Substitutions in a minibinder against a ribosomal-protein-alanine N-acetyltransferase

The target, ribosomal-protein-alanine N-acetyltransferase from Proteiniclasticum: MEDMLFETERLYFRALQKEDLEEIMEIWGDDEVMAWSGGAGTREQEERSISFYQTMQKERGFSPYLVLLKETEEAVGVCGFNPPVESFDAELLYHFKKRHWGKGYATESVLGVTQYAKEILHLRSIISSADPRNTSSQKVLEKAGYRYIGMKWYEDLSQEEPTYVWESDETA

The starting 63-residue binder: MKELYEILKEIGKELEELLNKYIDSPVYINVLYDDDDDDDDDDDVIWILIEIGKYDRYYIEIR

Co-folded model of the target and the binder:
């Protein structure tokens, strides 16, 4: 793919484009995919999200990425980064189409984007939190070498969420 | 548009601080500026992302 930013064993990654809306609706517009992530967005909401993330990619050099199979070029998910929260350089984001669950794509993708963040983007810190009921997401983070730092309370959700960080080996 | 961006970025920080005093959920405001490399300033865009709590997101696009 001419637009590829980086690749892993089975996958390649590129920035989102407006033409990806149908693929994005199968992910961010899908109730089951987004069950632990605030629910599915409308088509209009996701059109705006894509446009915002295009700007973010241009200005900050990172964003969520479309995840595609090298063998078929089929989009299987999104994996990458949201804007910084608190003192962290970025927030990790990943969601995969339901038909592609159970194939190790999420773990492969989180490992890949984290390596890309370290080596190419030079990010020092990444945060991620997950719904406590979403044990598969927590396992992905653990397999990708993210460190559990405890529970974070979210007033709007009235729940605590297990929270993970990745930090580069860079000194202050 | 760049001058407007600098103003909005500063206002965004102040609004974020203010909203966090009154809203129980965390508030984050990110202001981005895409300075299109064309000579035409009309292609520039400013984005304001307002996040309230974990999942509520509001996007404002200024062209």
């Amino acid at each position: 793919m001419e637009d590829m930013l980086f690749e892993t064993e089975r996958l390649y990654f590129r920035a989102l484009q407006k033409e990806d809306l149908e693929e994005i609706m199968e992910i961010w517009g899908d109730d089951e995919v987004m069950a632990w992530s605030g629910g599915a967005g409308t088509r209009e909401q996701e059109e705006r999200s894509i446009s915002f993330y295009q700007t973010m990619q241009k200005e900050r050099g990172f964003s969520p990425y479309l995840v595609l199979l090298k063998e078929t070029e089929e989009a299987v998910g999104v994996c990458g980064f949201n804007p910084p929260v608190e003192s962290f350089d970025a927030e990790l984001l990943y969601h995969f189409k339901k038909r592609h669950w159970g194939k190790g794509y999420a773990t492969e993708s989180v490992l890949g984007v984290t390596q890309y963040a370290k080596e190419i983007l030079h990010l020092r810190s990444i945060i991620s939190s997950a719904d406590p009921r979403n044990t598969s997401s927590q396992k992905v983070l653990e397999k990708a070498g993210y460190r559990y730092i405890g529970m974070k309370w979210y007033e709007d959700l009235s729940q605590e969420e297990p929270t993970y960080v990745w930090e580069s080996d860079e000194t202050a | 548009m760049k001058e407007l961006y600098e103003i909005l970025k500063e206002i965004g920080k102040e609004l974020e601080e203010l909203l966090n005093k009154y809203i129980d959920s965390p508030v984050y405001i990110n202001v981005l500026y895409d300075d299109d490399d064309d000579d035409d300033d009309d292609d520039d865009v400013i984005w304001i992302l307002i996040e309230i709590g974990k999942y509520d997101r509001y996007y404002i696009e200024i062209r």

The site on the target included a helical stretch bearing Phe52, Thr55, Lys58 and Glu59, loops around Ser37 and from Asn82 to Glu86, the strand residue Glu91, and a segment from Lys152 to Glu161. The binder faced it mainly with three strands and nearby loops. Every structure and binding effect described here was computed, not measured.

1. With Trp47Gly, the binder appeared in the prediction to bind far less tightly than the starting design. The tryptophan, on the second strand, had lain against target Ser51, Phe52 and Thr55 and hydrogen-bonded to Thr55. With glycine, the binder could not be placed reliably. Glycine removes a broad contact surface and tends to destabilize strands, and either could have mattered. The starting design remained the current lead.

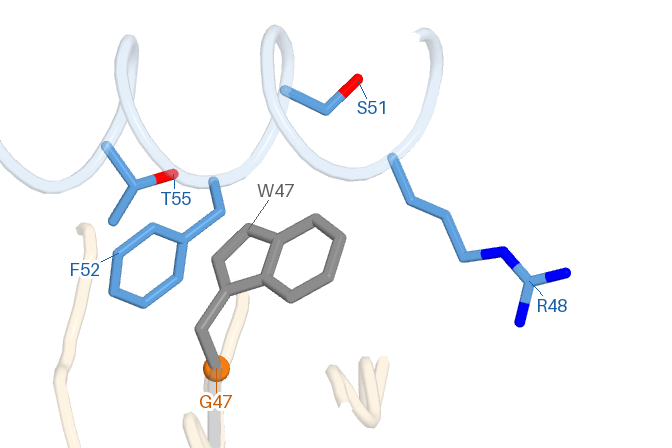
Trp47Gly laid onto the earlier pose, with the old side chain gray, the new residue orange, and target Arg48, Ser51, Phe52 and Thr55 blue. Here and below, any dashes link polar atoms that lie close in one sampled model; the text follows the consensus of the predictions, so the two can differ.

2. Adding Glu51Arg was predicted to make binding tighter. The second-strand glutamate had sat close to target Glu91, pairing negative with negative, whereas arginine formed a salt bridge there. Turning repulsion into attraction was the likely benefit, although binder Asp24 and Ser25 also gained contacts and Tyr55 lost a hydrogen bond. This candidate became the current lead.

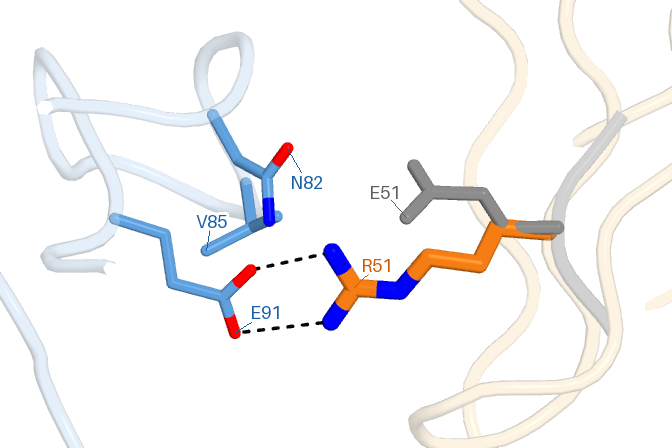
Glu51Arg with target Asn82, Val85 and Glu91.

3. Introduced into this binder, Asn30Tyr was a predicted improvement for binding. On the first strand, asparagine had rested against target Pro83. Tyrosine covered both Pro83 and Pro84 and hydrogen-bonded to the Pro84 backbone. Aromatic faces stack well on proline rings, which may explain the gain. Tyr30 joined Arg51 in the current lead.

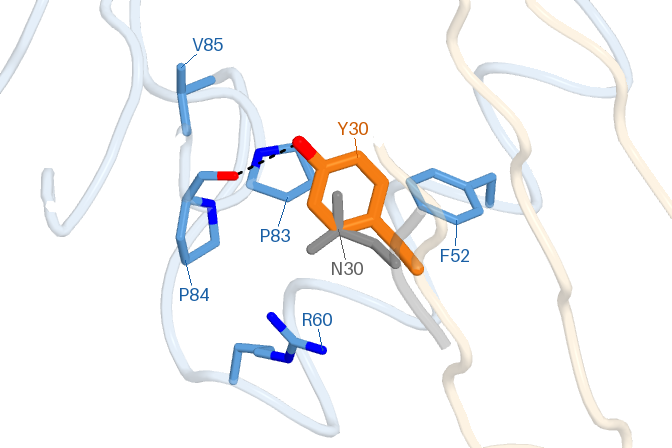
Asn30Tyr with target Phe52, Arg60, Pro83, Pro84 and Val85.

4. When Tyr33Leu was introduced, predicted binding held about steady. This first-strand position hydrogen-bonded to target Glu59 through its own backbone, which leucine could do equally well. Binder Trp47 lost its hydrogen bond to target Thr55 at no evident cost. The current lead kept Tyr33.

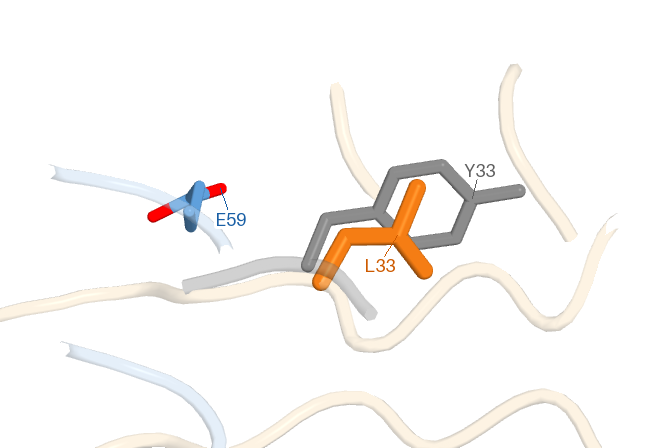
Tyr33Leu with target Glu59.

5. With Tyr28His, the modelled binder appeared to bind about as tightly. The first-strand tyrosine had touched target Val85 and Glu86 and hydrogen-bonded to Glu86 and Lys152. The smaller histidine retained only the Val85 contact. Meanwhile, binder Tyr30 traded its hydrogen bond to target Pro84 for contacts with Phe52 and Arg60. Either this compensated or the lost bonds were worth little. Tyr28 stayed.

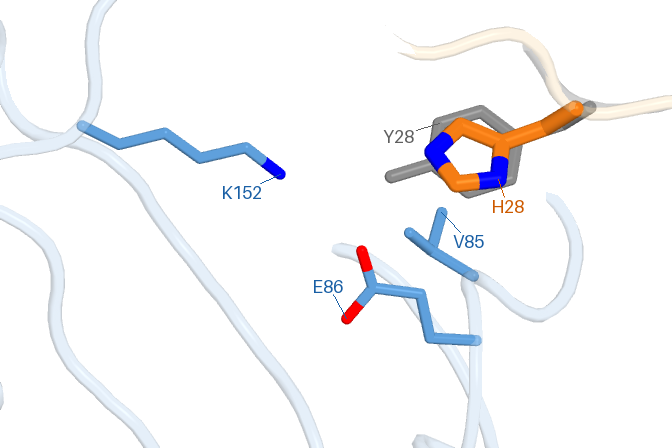
Tyr28His with target Val85, Glu86 and Lys152.

6. Adding Tyr59Phe made little difference to predicted binding. Without the hydroxyl, this third-strand residue lost its hydrogen bond and packing with target Ser49, but its ring still lay against Arg48 and Phe52. The hydroxyl therefore seemed dispensable. The current lead was unchanged.

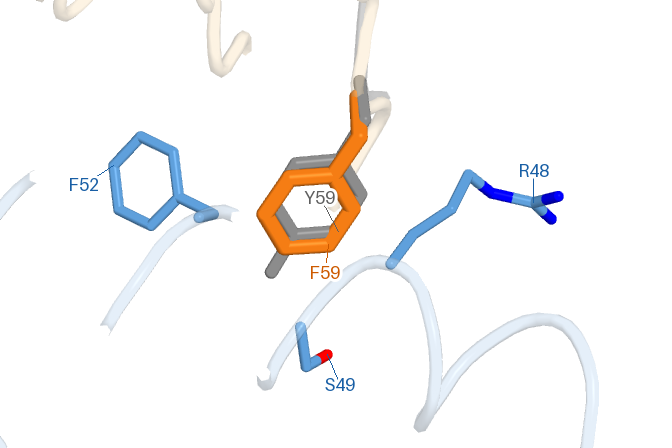
Tyr59Phe with target Arg48, Ser49 and Phe52.

7. Tyr55Phe was a roughly neutral change for computed binding. This loop residue gave up a hydrogen bond to target Ser37, while keeping its packing against Ser37, Gly38 and Leu157 and its backbone hydrogen bond to Asp156. An exposed hydroxyl can bond to water instead, so its bond to a target may add little. Tyr55 was retained.

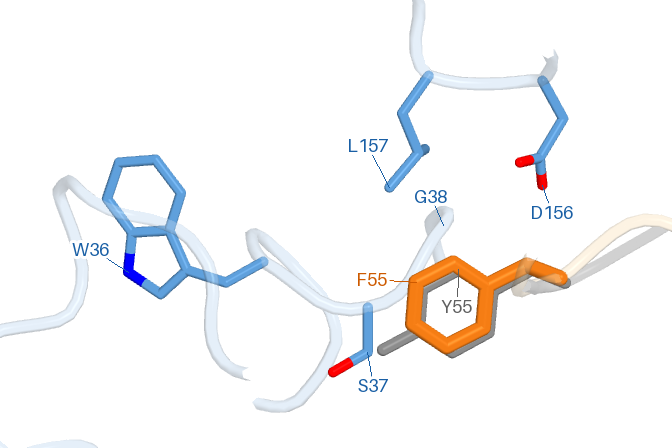
Tyr55Phe with target Trp36, Ser37, Gly38, Asp156 and Leu157.

8. Introducing Tyr5Val gave looser predicted binding. From the binder's helix, tyrosine had hydrogen-bonded to target Glu59; the short, nonpolar valine made no lasting target contact. Binder Lys9 gained a salt bridge to Glu59, but Leu32 lost its packing on target Thr55. The tyrosine's reach and polar tip may both have been useful, and the substitution was dropped.

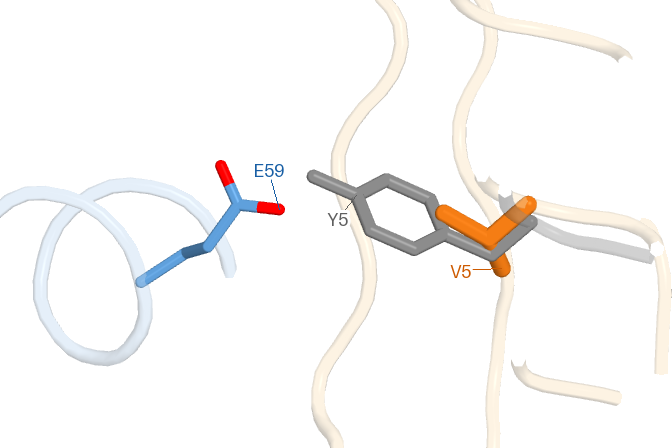
Tyr5Val with target Glu59.

9. With Tyr5Arg, the binder appeared in the model to bind less tightly. Although opposite in charge to target Glu59, arginine only grazed it, and the salt bridge again came from binder Lys9. Both replacements lost the tyrosine's hydrogen bond, suggesting that a well-placed donor mattered more than a nearby positive charge. The current lead kept Tyr5.

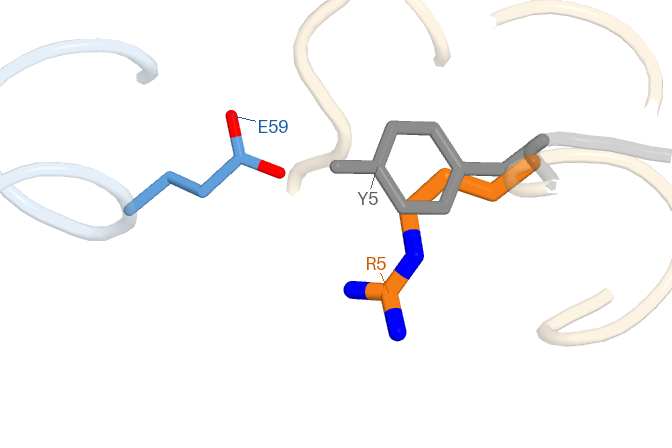
Tyr5Arg with target Glu59.

10. Adding Tyr30Met was expected to make binding weaker. Methionine touched target Pro83 but lost both the packing and the hydrogen bond at Pro84. Binder Tyr28 also shifted from target Val85 and Glu86 toward the prolines. A flexible hydrophobic chain apparently could not stand in for tyrosine, so Tyr30 remained.

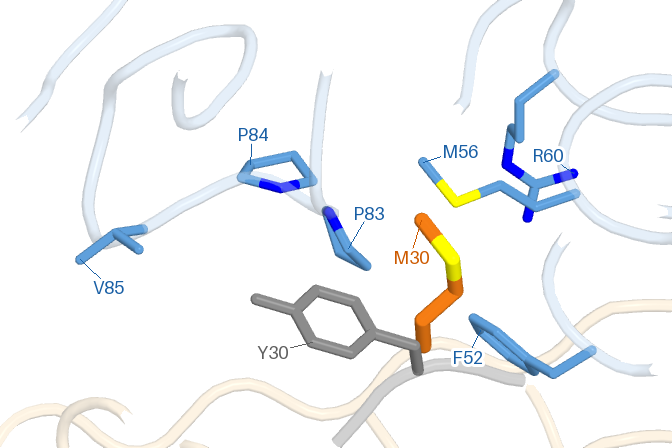
Tyr30Met with target Phe52, Met56, Arg60, Pro83, Pro84 and Val85.

11. Introduced into the current lead, Arg51Tyr was a large predicted setback. Tyrosine hydrogen-bonded to target Asn82 and packed against Pro83, but the salt bridge to Glu91 disappeared. Binder Tyr28, Tyr30 and Tyr59 lost contacts too, though some new ones formed. Since arginine outperformed both an acidic and a neutral residue here, pairing with Glu91 was probably its advantage. Arg51 was kept.

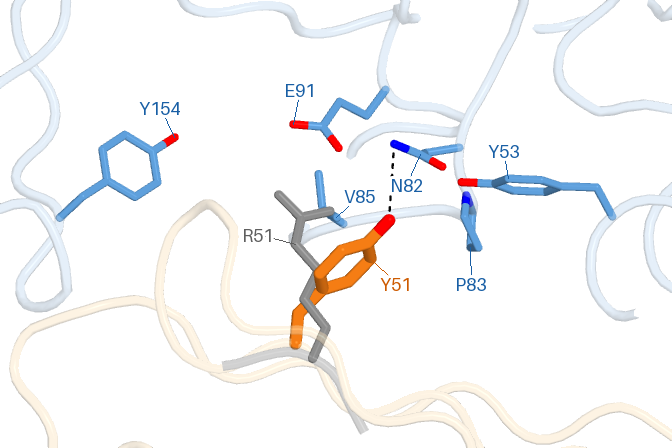
Arg51Tyr with target Tyr53, Asn82, Pro83, Val85, Glu91 and Tyr154.

12. When Val45Met was introduced, computed binding stayed about level. The second-strand valine had only brushed target Thr55, and the longer methionine merely brushed Ser51 as well. Extra length produced no real packing at this edge of the interface, and Val45 stayed.

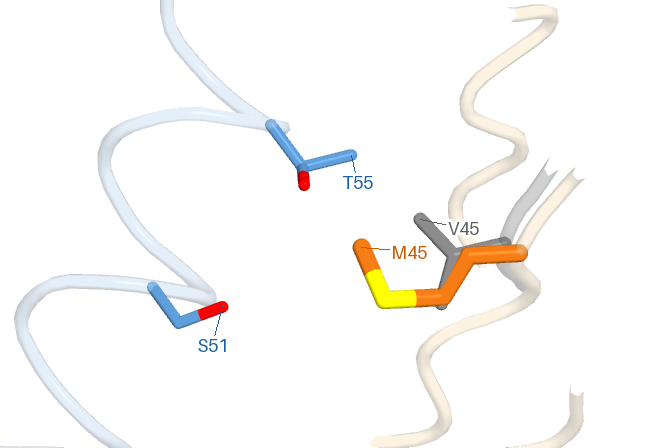
Val45Met with target Ser51 and Thr55.

13. With Tyr30Gln, the binder was predicted to bind less tightly. Glutamine preserved the hydrogen bond to the target's Pro84 backbone and the contact with Pro83, and added a hydrogen bond to Arg60. Yet, like asparagine and methionine, it did not pack against Pro84. That shared absence pointed to the ring's coverage of both prolines as tyrosine's main contribution. The current lead was unchanged.

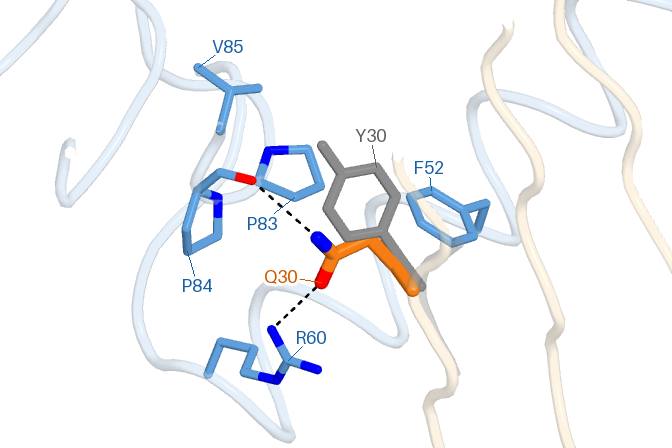
Tyr30Gln with target Phe52, Arg60, Pro83, Pro84 and Val85.

14. Adding Pro26Glu made predicted binding tighter. The loop proline had made only glancing contact with target Lys152 and Trp153. Glutamate formed a salt bridge with Lys152, although it also approached the like-charged Glu86. The attraction presumably outweighed the repulsion, but removing proline may also have helped the loop settle, as contacts at binder Asp24 and Ser25 rearranged. This candidate became the current lead.

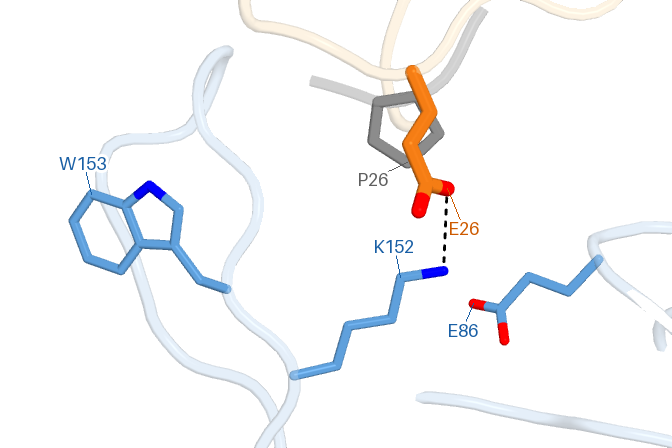
Pro26Glu with target Glu86, Lys152 and Trp153.

15. Tyr55Thr was a roughly neutral change for predicted binding. In the current lead, tyrosine hydrogen-bonded to the backbone of target Trp36. Threonine lost that bond, but still packed against Ser37, Gly38 and Leu157 and bonded to Asp156 through both backbone and side chain. The position evidently did not require a ring. The substitution was not carried forward.

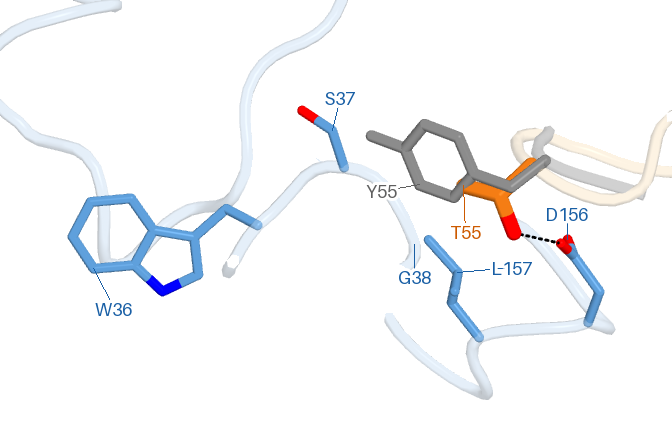
Tyr55Thr with target Trp36, Ser37, Gly38, Asp156 and Leu157.

16. Introducing Asp36Ser left modelled binding about the same. The loop aspartate had formed a salt bridge with target Lys58, which serine scarcely reached. Binder Asp34 also paired with that lysine, perhaps making another bridge redundant. The current lead kept Asp36.

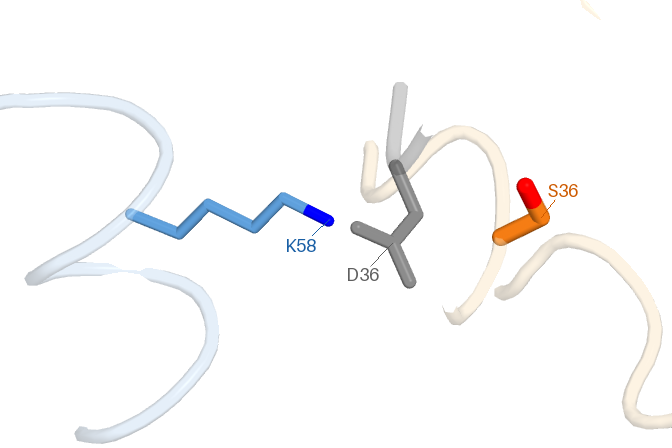
Asp36Ser with target Lys58.

The best design overall carried Pro26Glu + Asn30Tyr + Glu51Arg. It was predicted to bind far better than the starting design, with a confidently modelled interface.

Its sequence was: MKELYEILKEIGKELEELLNKYIDSEVYIYVLYDDDDDDDDDDDVIWILIRIGKYDRYYIEIR

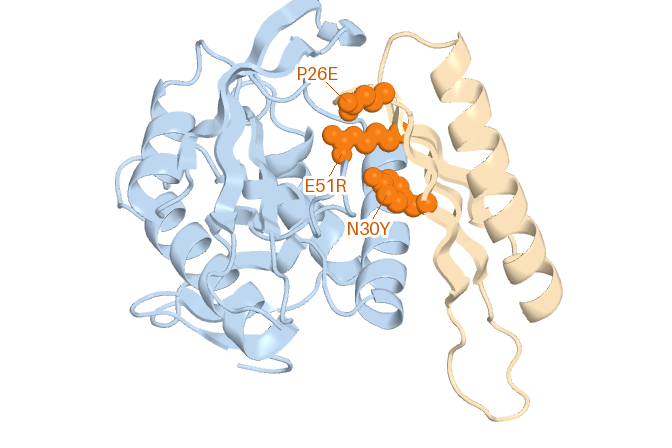
The whole final complex, with the target pale blue, the binder pale orange and the side chains that differ from the start as orange spheres.

Against this target, the predictions favored large rings and well-placed opposite charges. The binder did best with tryptophan at 47 against the target helix around Phe52, tyrosine at 30 across target Pro83 and Pro84, and tyrosine at 5 reaching target Glu59. Arginine at 51 suited target Glu91, and glutamate at 26 suited target Lys152. Binder Leu32, Leu49 and Lys54 also sat in the interface, but were never varied.

Binder positions 28, 33, 36, 45, 55 and 59 tolerated the substitutions tried, and several of their hydrogen bonds seemed expendable. The predictions argued against glycine at 47, an acid or tyrosine at 51, valine or arginine at 5, and side chains at 30 that left target Pro84 uncovered, even when they offered an extra hydrogen bond.